# Designing a minibinder against a TetR/AcrR family regulator

The target was a TetR/AcrR family transcriptional regulator from Actinomycetes.

Target sequence: MAANPANQTLDESAEAEVSKGGRPRDPALDEVIIKATRRRLVLDGYSKMTLGDIAADAGVTRPTLYRRWPGKFELVVDALDYGFREQRNTYPNLNLDELPPLEAFTEAVRRLDPTYFNPDAMVLMGNFMGETIRTPGLMAILSEHAVEPRVNLLERTLANLQDRGAVKQGIDKSTIASMCFGSYFAAFLRADTDRAGLAEKVVQAIWPAIAVDPG

Starting binder: GLSDAQIIAIANRALDGLDEGPDVDDPDDHMAAALKWVIRQVRYAGSPVDLDKIYDVFAKRLKEKGDEKMLPKLRELAEKAYAEVLAEDDDD

Here is the predicted structure of the unmutated complex.
């Protein structure tokens, strides 16, 4: 079960939050603040956004925000983690390990799309790239919290397909995954409005080179 | 898993957030937020939480700053932060 609103009685507990400091994170309030943060990352970028603006957007006070995060950097890390976590919750309920090999590879390539759930994800990532010199370390957190989790899924899928005898041994899985992931950025940069079937086109180009029996 | 150096870097990053931020009305709550954030990062990465190591990094920074008021509270704050993060996981 992936639905987080189903596990609490948030609608009747507006007054019940008198639980003292032992209260677990309030997922609903954290989510509101994180969404406000993601909007500002898209609109302003890291350097220009302020915790004051985020608090105002989220309808919370600055003390409420500082009770949850020590600073802007830490809030942004959590906002990136949220983005990938939410995308993962939208994937079809398919066990890639049990799909026919071509279908498993194709689905794994579809899941690399940064805009799978979040249409503004490319702009958000672009803003990180544009601020690399101004804010050292920002690229590393983008890589760790937004990029590598997606790329690692495809690498694991390729490893499973090798174990199943469907994909050649000795391929450079990291390079293959980077090529697949990079295709979405290239399409965005080229302003390609016909993005339907991009994953399938990428698969058609790559699968013959890596499959044991391409057909 | 995270290496010791990676855990130390995560803790120091959270401490940088505290140092770079404005003065706050409740420094204990702000410190607790930093401690909880570090603990969550370590758990998210799949590493066991070594609370003594996290404490040592925070204590070192506080000693360097001469913060004689926060140092005596730090152990209690760290233990409470860990308990609170664990309570979050139990609700899942």
């Amino acid at each position: 079960m992936a639905a987080n609103p189903a596990n609490q009685t948030l609608d009747e507990s507006a007054e019940a939050e008198v639980s003292k400091g032992g209260r677990p994170r309030d997922p609903a309030l954290d989510e509101v603040i994180i969404k406000a943060t993601r909007r500002r990352l898209v609109l302003d970028g890291y350097s220009k956004m302020t915790l004051g603006d985020i608090a105002a957007d989220a309808g919370v006070t600055r003390p409420t925000l500082y009770r949850r995060w020590p600073g802007k950097f830490e809030l942004v890390v959590d906002a990136l983690d949220y983005g990938f976590r939410e995308q993962r919750n939208t994937y079809p309920n398919l066990n890639l390990d049990e799909l026919p090999p071509l279908e498993a590879f194709t689905e794994a390539v579809r899941r690399l799309d940064p805009t799978y759930f979040n249409p503004d994800a490319m702009v958000l990532m672009g803003n990180f790239m544009g601020e690399t010199i101004r804010t050292p370390g920002l690229m590393a957190i983008l890589s760790e919290h937004a990029v590598e989790p997606r790329v690692n899924l495809l690498e694991r899928t390729l490893a499973n397909l090798q174990d199943r005898g469907a994909v050649k041994q000795g391929i450079d899985k990291s390079t293959i995954a980077s090529m697949c992931f990079g295709s979405y950025f290239a399409a965005f940069l080229r302003a390609d409005t016909d993005r339907a079937g991009l994953a399938e086109k990428v698969v058609q180009a790559i699968w013959p080179a890596i499959a044991v029996d391409p057909g | 898993g995270l290496s010791d150096a990676q855990i130390i870097a995560i803790a120091n990053r959270a401490l940088d957030g505290l140092d770079e931020g404005p003065d706050v009305d409740d420094p204990d709550d702000h410190m607790a937020a930093a401690l909880k954030w570090v603990i969550r990062q370590v758990r998210y990465a799949g590493s066991p939480v070594d609370l003594d190591k996290i404490y040592d990094v925070f204590a070192k920074r506080l000693k360097e700053k001469g913060d004689e008021k926060m140092l005596p509270k730090l152990r209690e704050l760290a233990e409470k932060a860990y308990a609170e993060v664990l309570a979050e996981d139990d609700d899942d």

All structures and changes in binding were computed by a predictive model rather than measured.

## The binder's second helix

The first step combined the binder substitutions D29I, A33L and A34V, and the variant was predicted to bind far more weakly than the starting baseline. Originally, binder D29 lay against target R67, binder A33 against target R67, R68 and W69, and binder A34 against target P70. The variant had no reliable pose. The alanines may have let helix 2 approach closely, although no single substitution could be blamed.

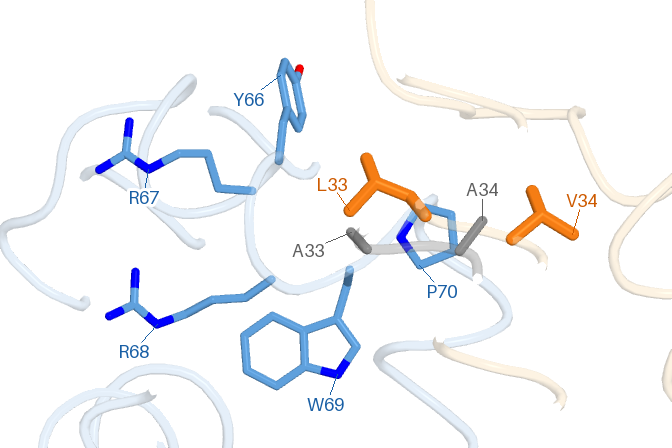
A33L and A34V near target Y66 to P70, with old side chains in gray, new ones in orange and target residues in blue. Throughout, dashed lines are the polar contacts of just the one model drawn; the text follows the consensus of the predictions, so the two can differ.

H30L with Q41L also gave much weaker predicted binding. Binder H30 had rested on target Y66 and P70 and hydrogen-bonded to the P70 backbone, while binder Q41 had hydrogen-bonded to target D78. Leucine side chains cannot form such bonds, perhaps explaining why the binder could not be placed with confidence.

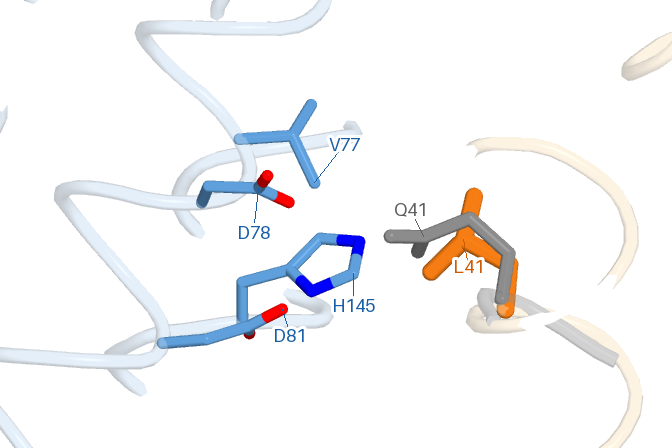
Q41L, laid onto the earlier pose, near target V77, D78, D81 and H145.

With H30F, A33E and Y44K, the binder was predicted to bind far more weakly. Its position became uncertain. Binder Y44 had made no steady contact, so the likelier causes were the loss of histidine's hydrogen-bonding ring and a large, charged glutamate in alanine's snug place.

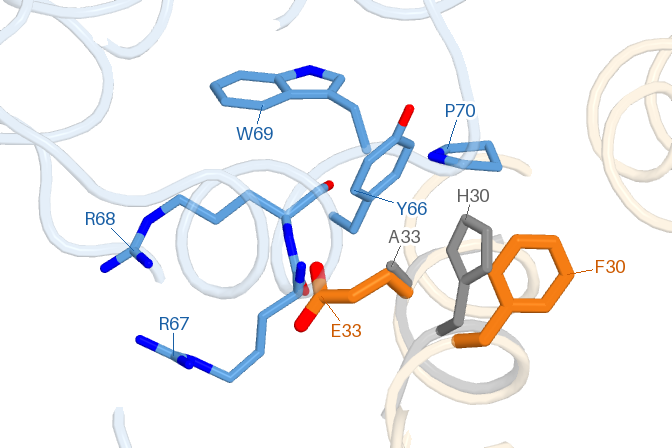
A33E and H30F, laid onto the earlier pose, beside target Y66 to P70.

D29E, Y44R and E88D together were predicted to bind more tightly, and all three entered the baseline. Binder E29 kept the contact with target R67, and binder D88, in helix 4, stayed against target R25 while leaving P24. The clearest gain was at binder R44, which formed salt bridges with target D78 and D81 despite the like charge of target R85 nearby. Pairing with this acidic patch plausibly helped, but Y44R was never tested alone.

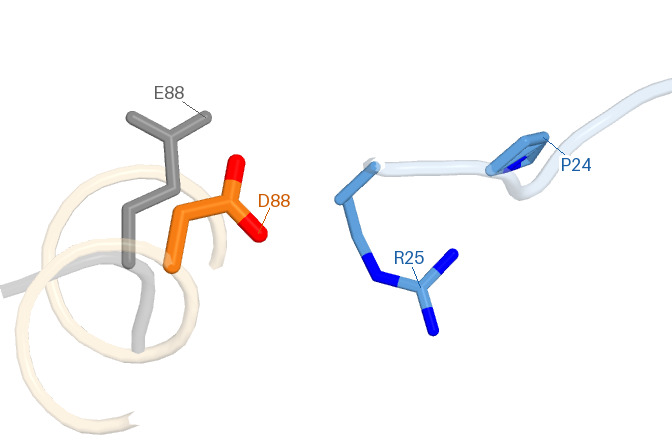
E88D beside target P24 and R25.

## Around target Y66 and P70

The next step, L18H, P22Q and V24E, weakened predicted binding sharply. Binder L18 in helix 1 had packed against target P70, which histidine only grazed. In the following binder loop, Q22 lost proline's contact with target Y66, while E24 still lay against that ring. Polar side chains probably suited these ring surfaces less well than the nonpolar ones they replaced.

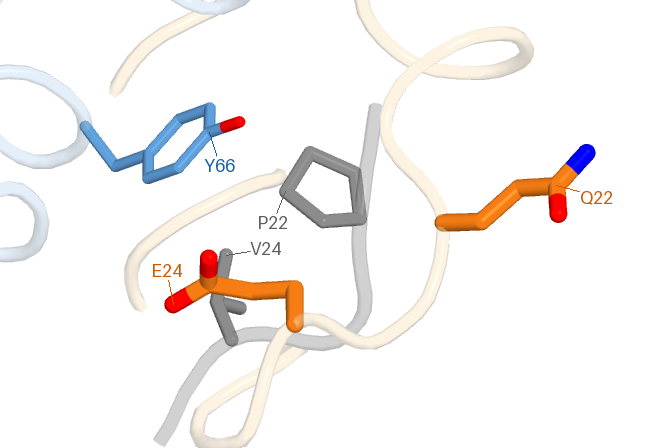
V24E and P22Q next to target Y66.

A variant carrying G17N, D25L and R40N was predicted to bind much more weakly. It did gain contacts: binder N17 hydrogen-bonded to target E74, and binder L25 reached target P63, Y66 and R67. However, binder R40's hydrogen bond to the target R68 backbone disappeared and the pose shifted, parting binder H30 from target Y66 and binder A33 from target R68 and W69. The new contacts apparently could not make up for unseating helix 2.

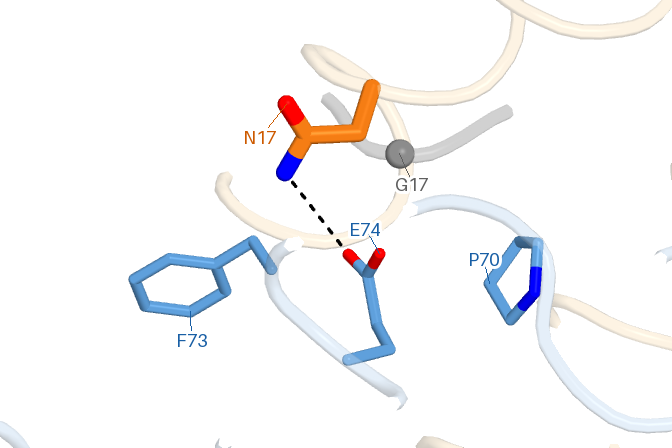
G17N near target P70, F73 and E74.

H30F alone was predicted to bind far more weakly. No dependable pose remained. Phenylalanine kept an aromatic ring but was larger and could not reproduce histidine's hydrogen bond to the target P70 backbone. This suggested that the site needed a compact polar ring, consistent with the earlier variants containing H30L or H30F.

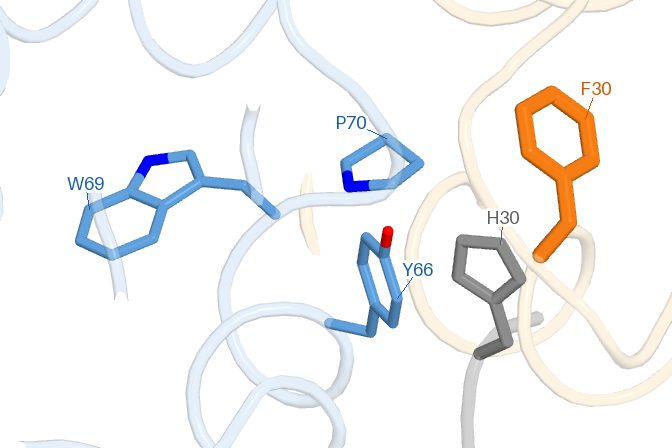
H30F beside target Y66, W69 and P70.

## The binder's first helix and the adjoining loop

Pairing R13H with V24L led to weaker predicted binding. Binder H13 still touched target F73 and also reached T135, but a hydrogen bond replaced arginine's salt bridge to target E74. Binder L24 lay on target Y66 as valine had. Losing the charge pair may have outweighed the gains elsewhere, between the binder A14 backbone and target E74 and between binder R44 and target H145.

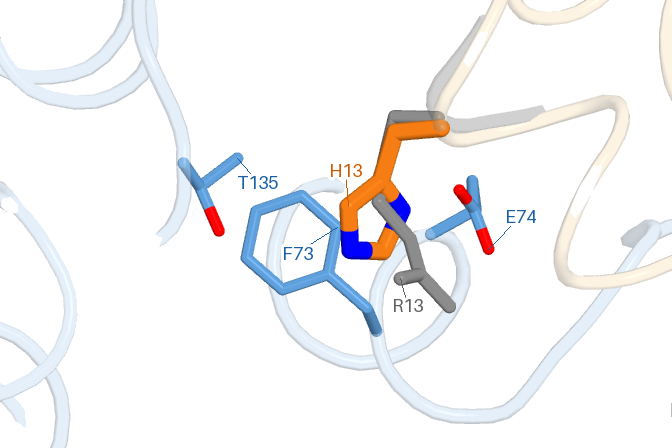
R13H near target F73, E74 and T135, with the old binder laid onto the new pose.

After G17A and K36R, the design was predicted to bind more tightly, and both substitutions were carried forward. Binder G17 had only skimmed target P70, G71 and E74, whereas alanine's methyl group settled against P70. In helix 2, binder R36 turned lysine's glancing contact with target R67 into a hydrogen bond to its backbone. Either modest enlargement, or both, could have improved the fit.

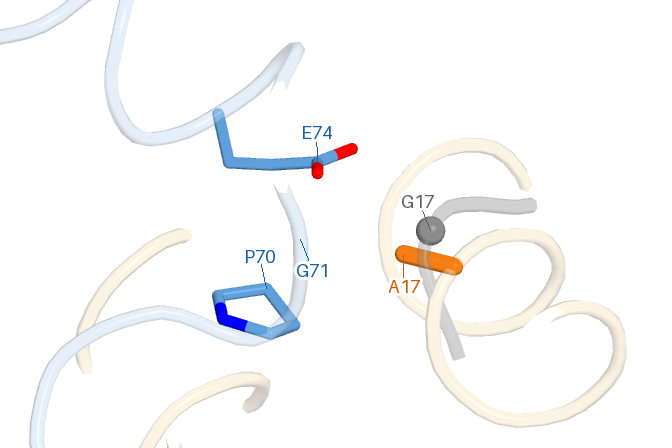
G17A beside target P70, G71 and E74.

The single substitution G21N tightened predicted binding and joined the baseline. Glycine in this binder loop had made no lasting contact, but asparagine both packed against target Y66 and hydrogen-bonded to it. An amide can suit tyrosine, which offers a ring and a polar hydroxyl. The loop also seemed to adjust, as binder D25 met target P63 and binder P22 left target Y66.

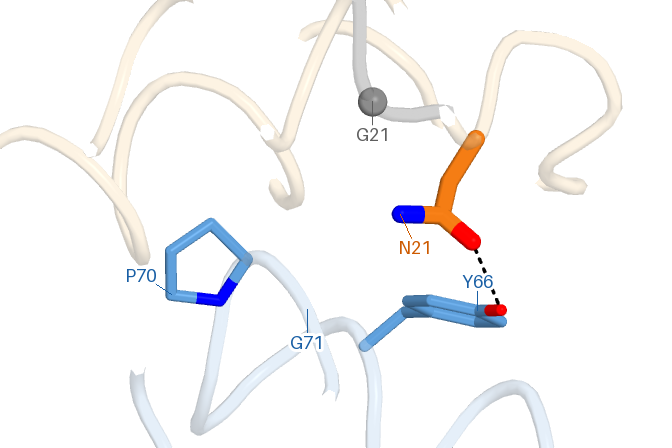
G21N near target Y66, P70 and G71.

## The face against target R67 to D78

N21D, A33V and W37L produced a binder predicted to bind far more weakly. It could not be positioned reliably. Binder W37 had spread across target P70, E74 and V77, with hydrogen bonds to the E74 backbone and to D78, and leucine offered neither that breadth nor a side-chain donor. Aspartate also removed binder N21's donor near target Y66, and valine added bulk at binder position 33, so the cause remained unresolved.

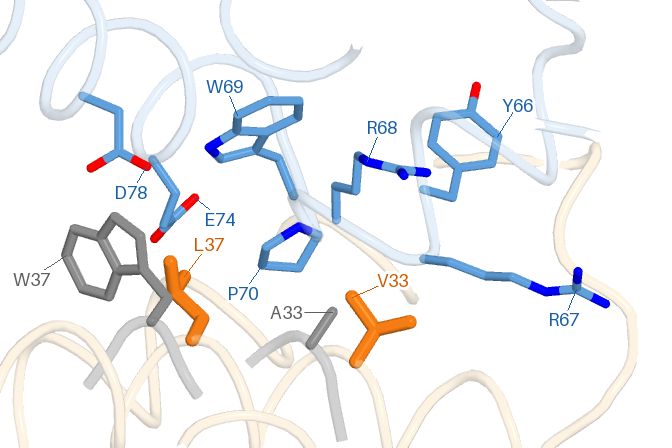
W37L and A33V among target Y66 to P70, E74 and D78.

Predicted binding was also much weaker for H30F with R36E. Again there was no trustworthy pose. Glutamate could not donate arginine's hydrogen bond to the target R67 backbone, but H30F had already been damaging alone, so this step said little about R36E.

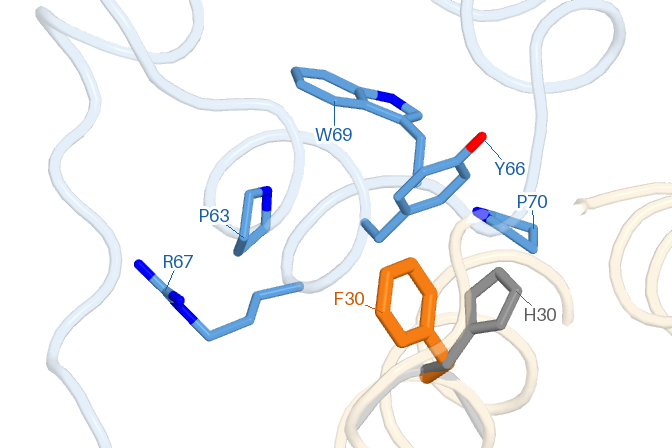
H30F, laid onto the earlier pose, near target P63, Y66, R67, W69 and P70.

## Around target F73 and E74

With A17K, the design was predicted to bind far more weakly. Lysine touched target G71 and E74 as well as P70, but formed no salt bridge, and binder D88 lost its contact with target R25. The local contacts did not explain so large a drop; a long side chain here may have disturbed the fit elsewhere.

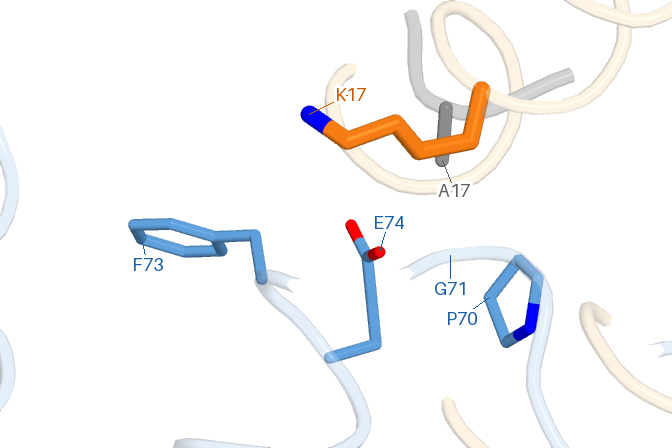
A17K beside target P70, G71, F73 and E74.

R13Y and R40G together weakened predicted binding. Binder Y13 lay against target F73 and T135 without arginine's salt bridge to target E74. Glycine removed binder R40's salt bridge to target D78, along with its possible repulsion from target R25. The pose shifted and binder D88 left target R25, suggesting that the charge pairs had helped to orient the binder.

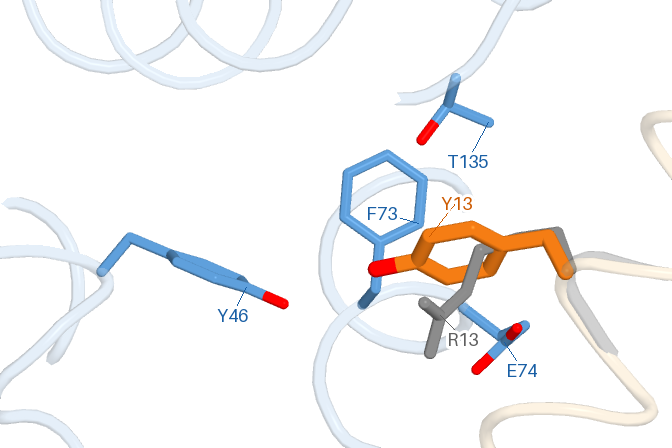
R13Y near target Y46, F73, E74 and T135, with the old binder laid onto the new pose.

The combination of R13E, W37Y and E84K was predicted to bind much more weakly. Binder E13 stayed on target F73 but could not pair with the acidic target E74. Binder Y37 preserved tryptophan's packing partners but lost its hydrogen bonds. These polar losses probably mattered more than the new hydrogen bond from binder K84 to the target R23 backbone, or binder L18's renewed contact with target P70.

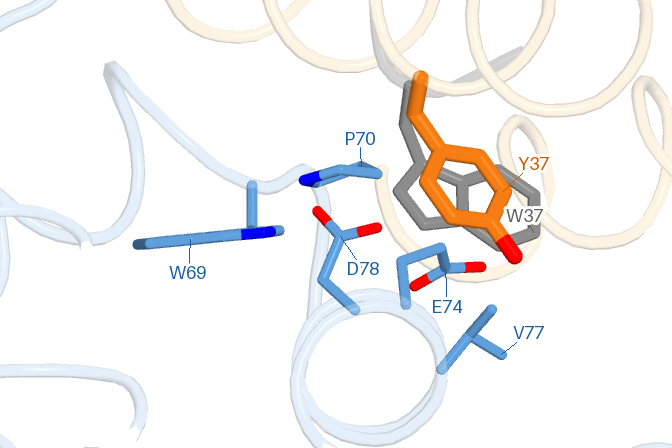
W37Y among target W69, P70, E74, V77 and D78.

## The edge of the interface at helix 4

D89G left predicted binding essentially unchanged and was not kept. Neither aspartate nor glycine made a consistent contact with the target, so there was probably little to gain or lose.

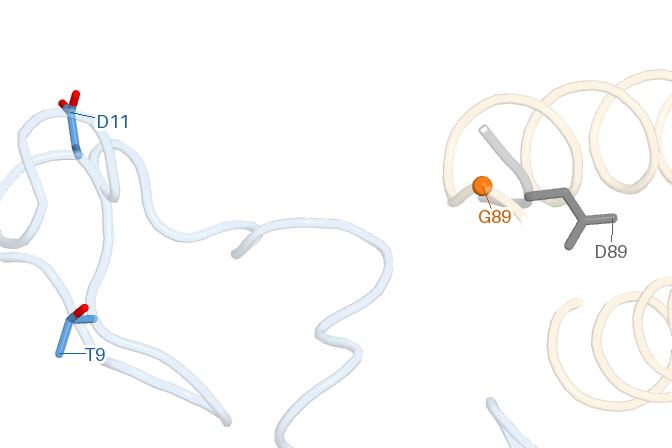
D89G with target T9 and D11.

## What the target wanted from a binder

The best design emerged from the G21N step and carried G17A, G21N, D29E, K36R, Y44R and E88D. It was predicted to bind far more tightly than the starting binder.

Final binder: GLSDAQIIAIANRALDALDENPDVDDPDEHMAAALRWVIRQVRRAGSPVDLDKIYDVFAKRLKEKGDEKMLPKLRELAEKAYAEVLADDDDD

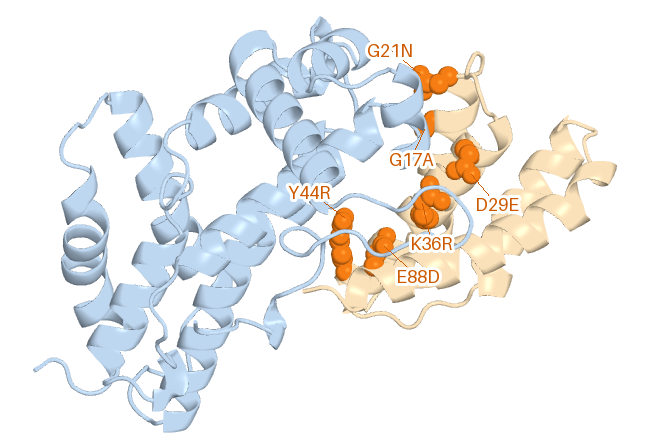
The whole final complex, with the target in pale blue, the binder in pale orange and side chains that differ from the start as orange spheres.

The predictions favored a binder whose second helix lay closely along target Y66 to P70, with histidine at position 30, alanines at 33 and 34, and tryptophan at 37. Histidine and tryptophan each combined ring packing with hydrogen bonding, although only position 30 was tested alone.

Around this core, they favored binder arginines facing the target's acids: R13 toward E74, R40 toward D78, and R44 toward D78 and D81. Binder Q41 added a hydrogen bond to target D78, binder R36 another to the target R67 backbone, and binder D88 paired with target R25. A small alanine at binder position 17 suited target P70, while binder N21 and nonpolar V24 suited target Y66.

The predictions disfavored phenylalanine at binder position 30 and lysine at 17. Combined substitutions also argued against bulk at 33 and 34, smaller residues at 37, removing the arginine salt bridges, and making 18, 22 and 24 polar together. Extra contacts did not improve predicted binding when they came at the expense of the central packing and polar bonds.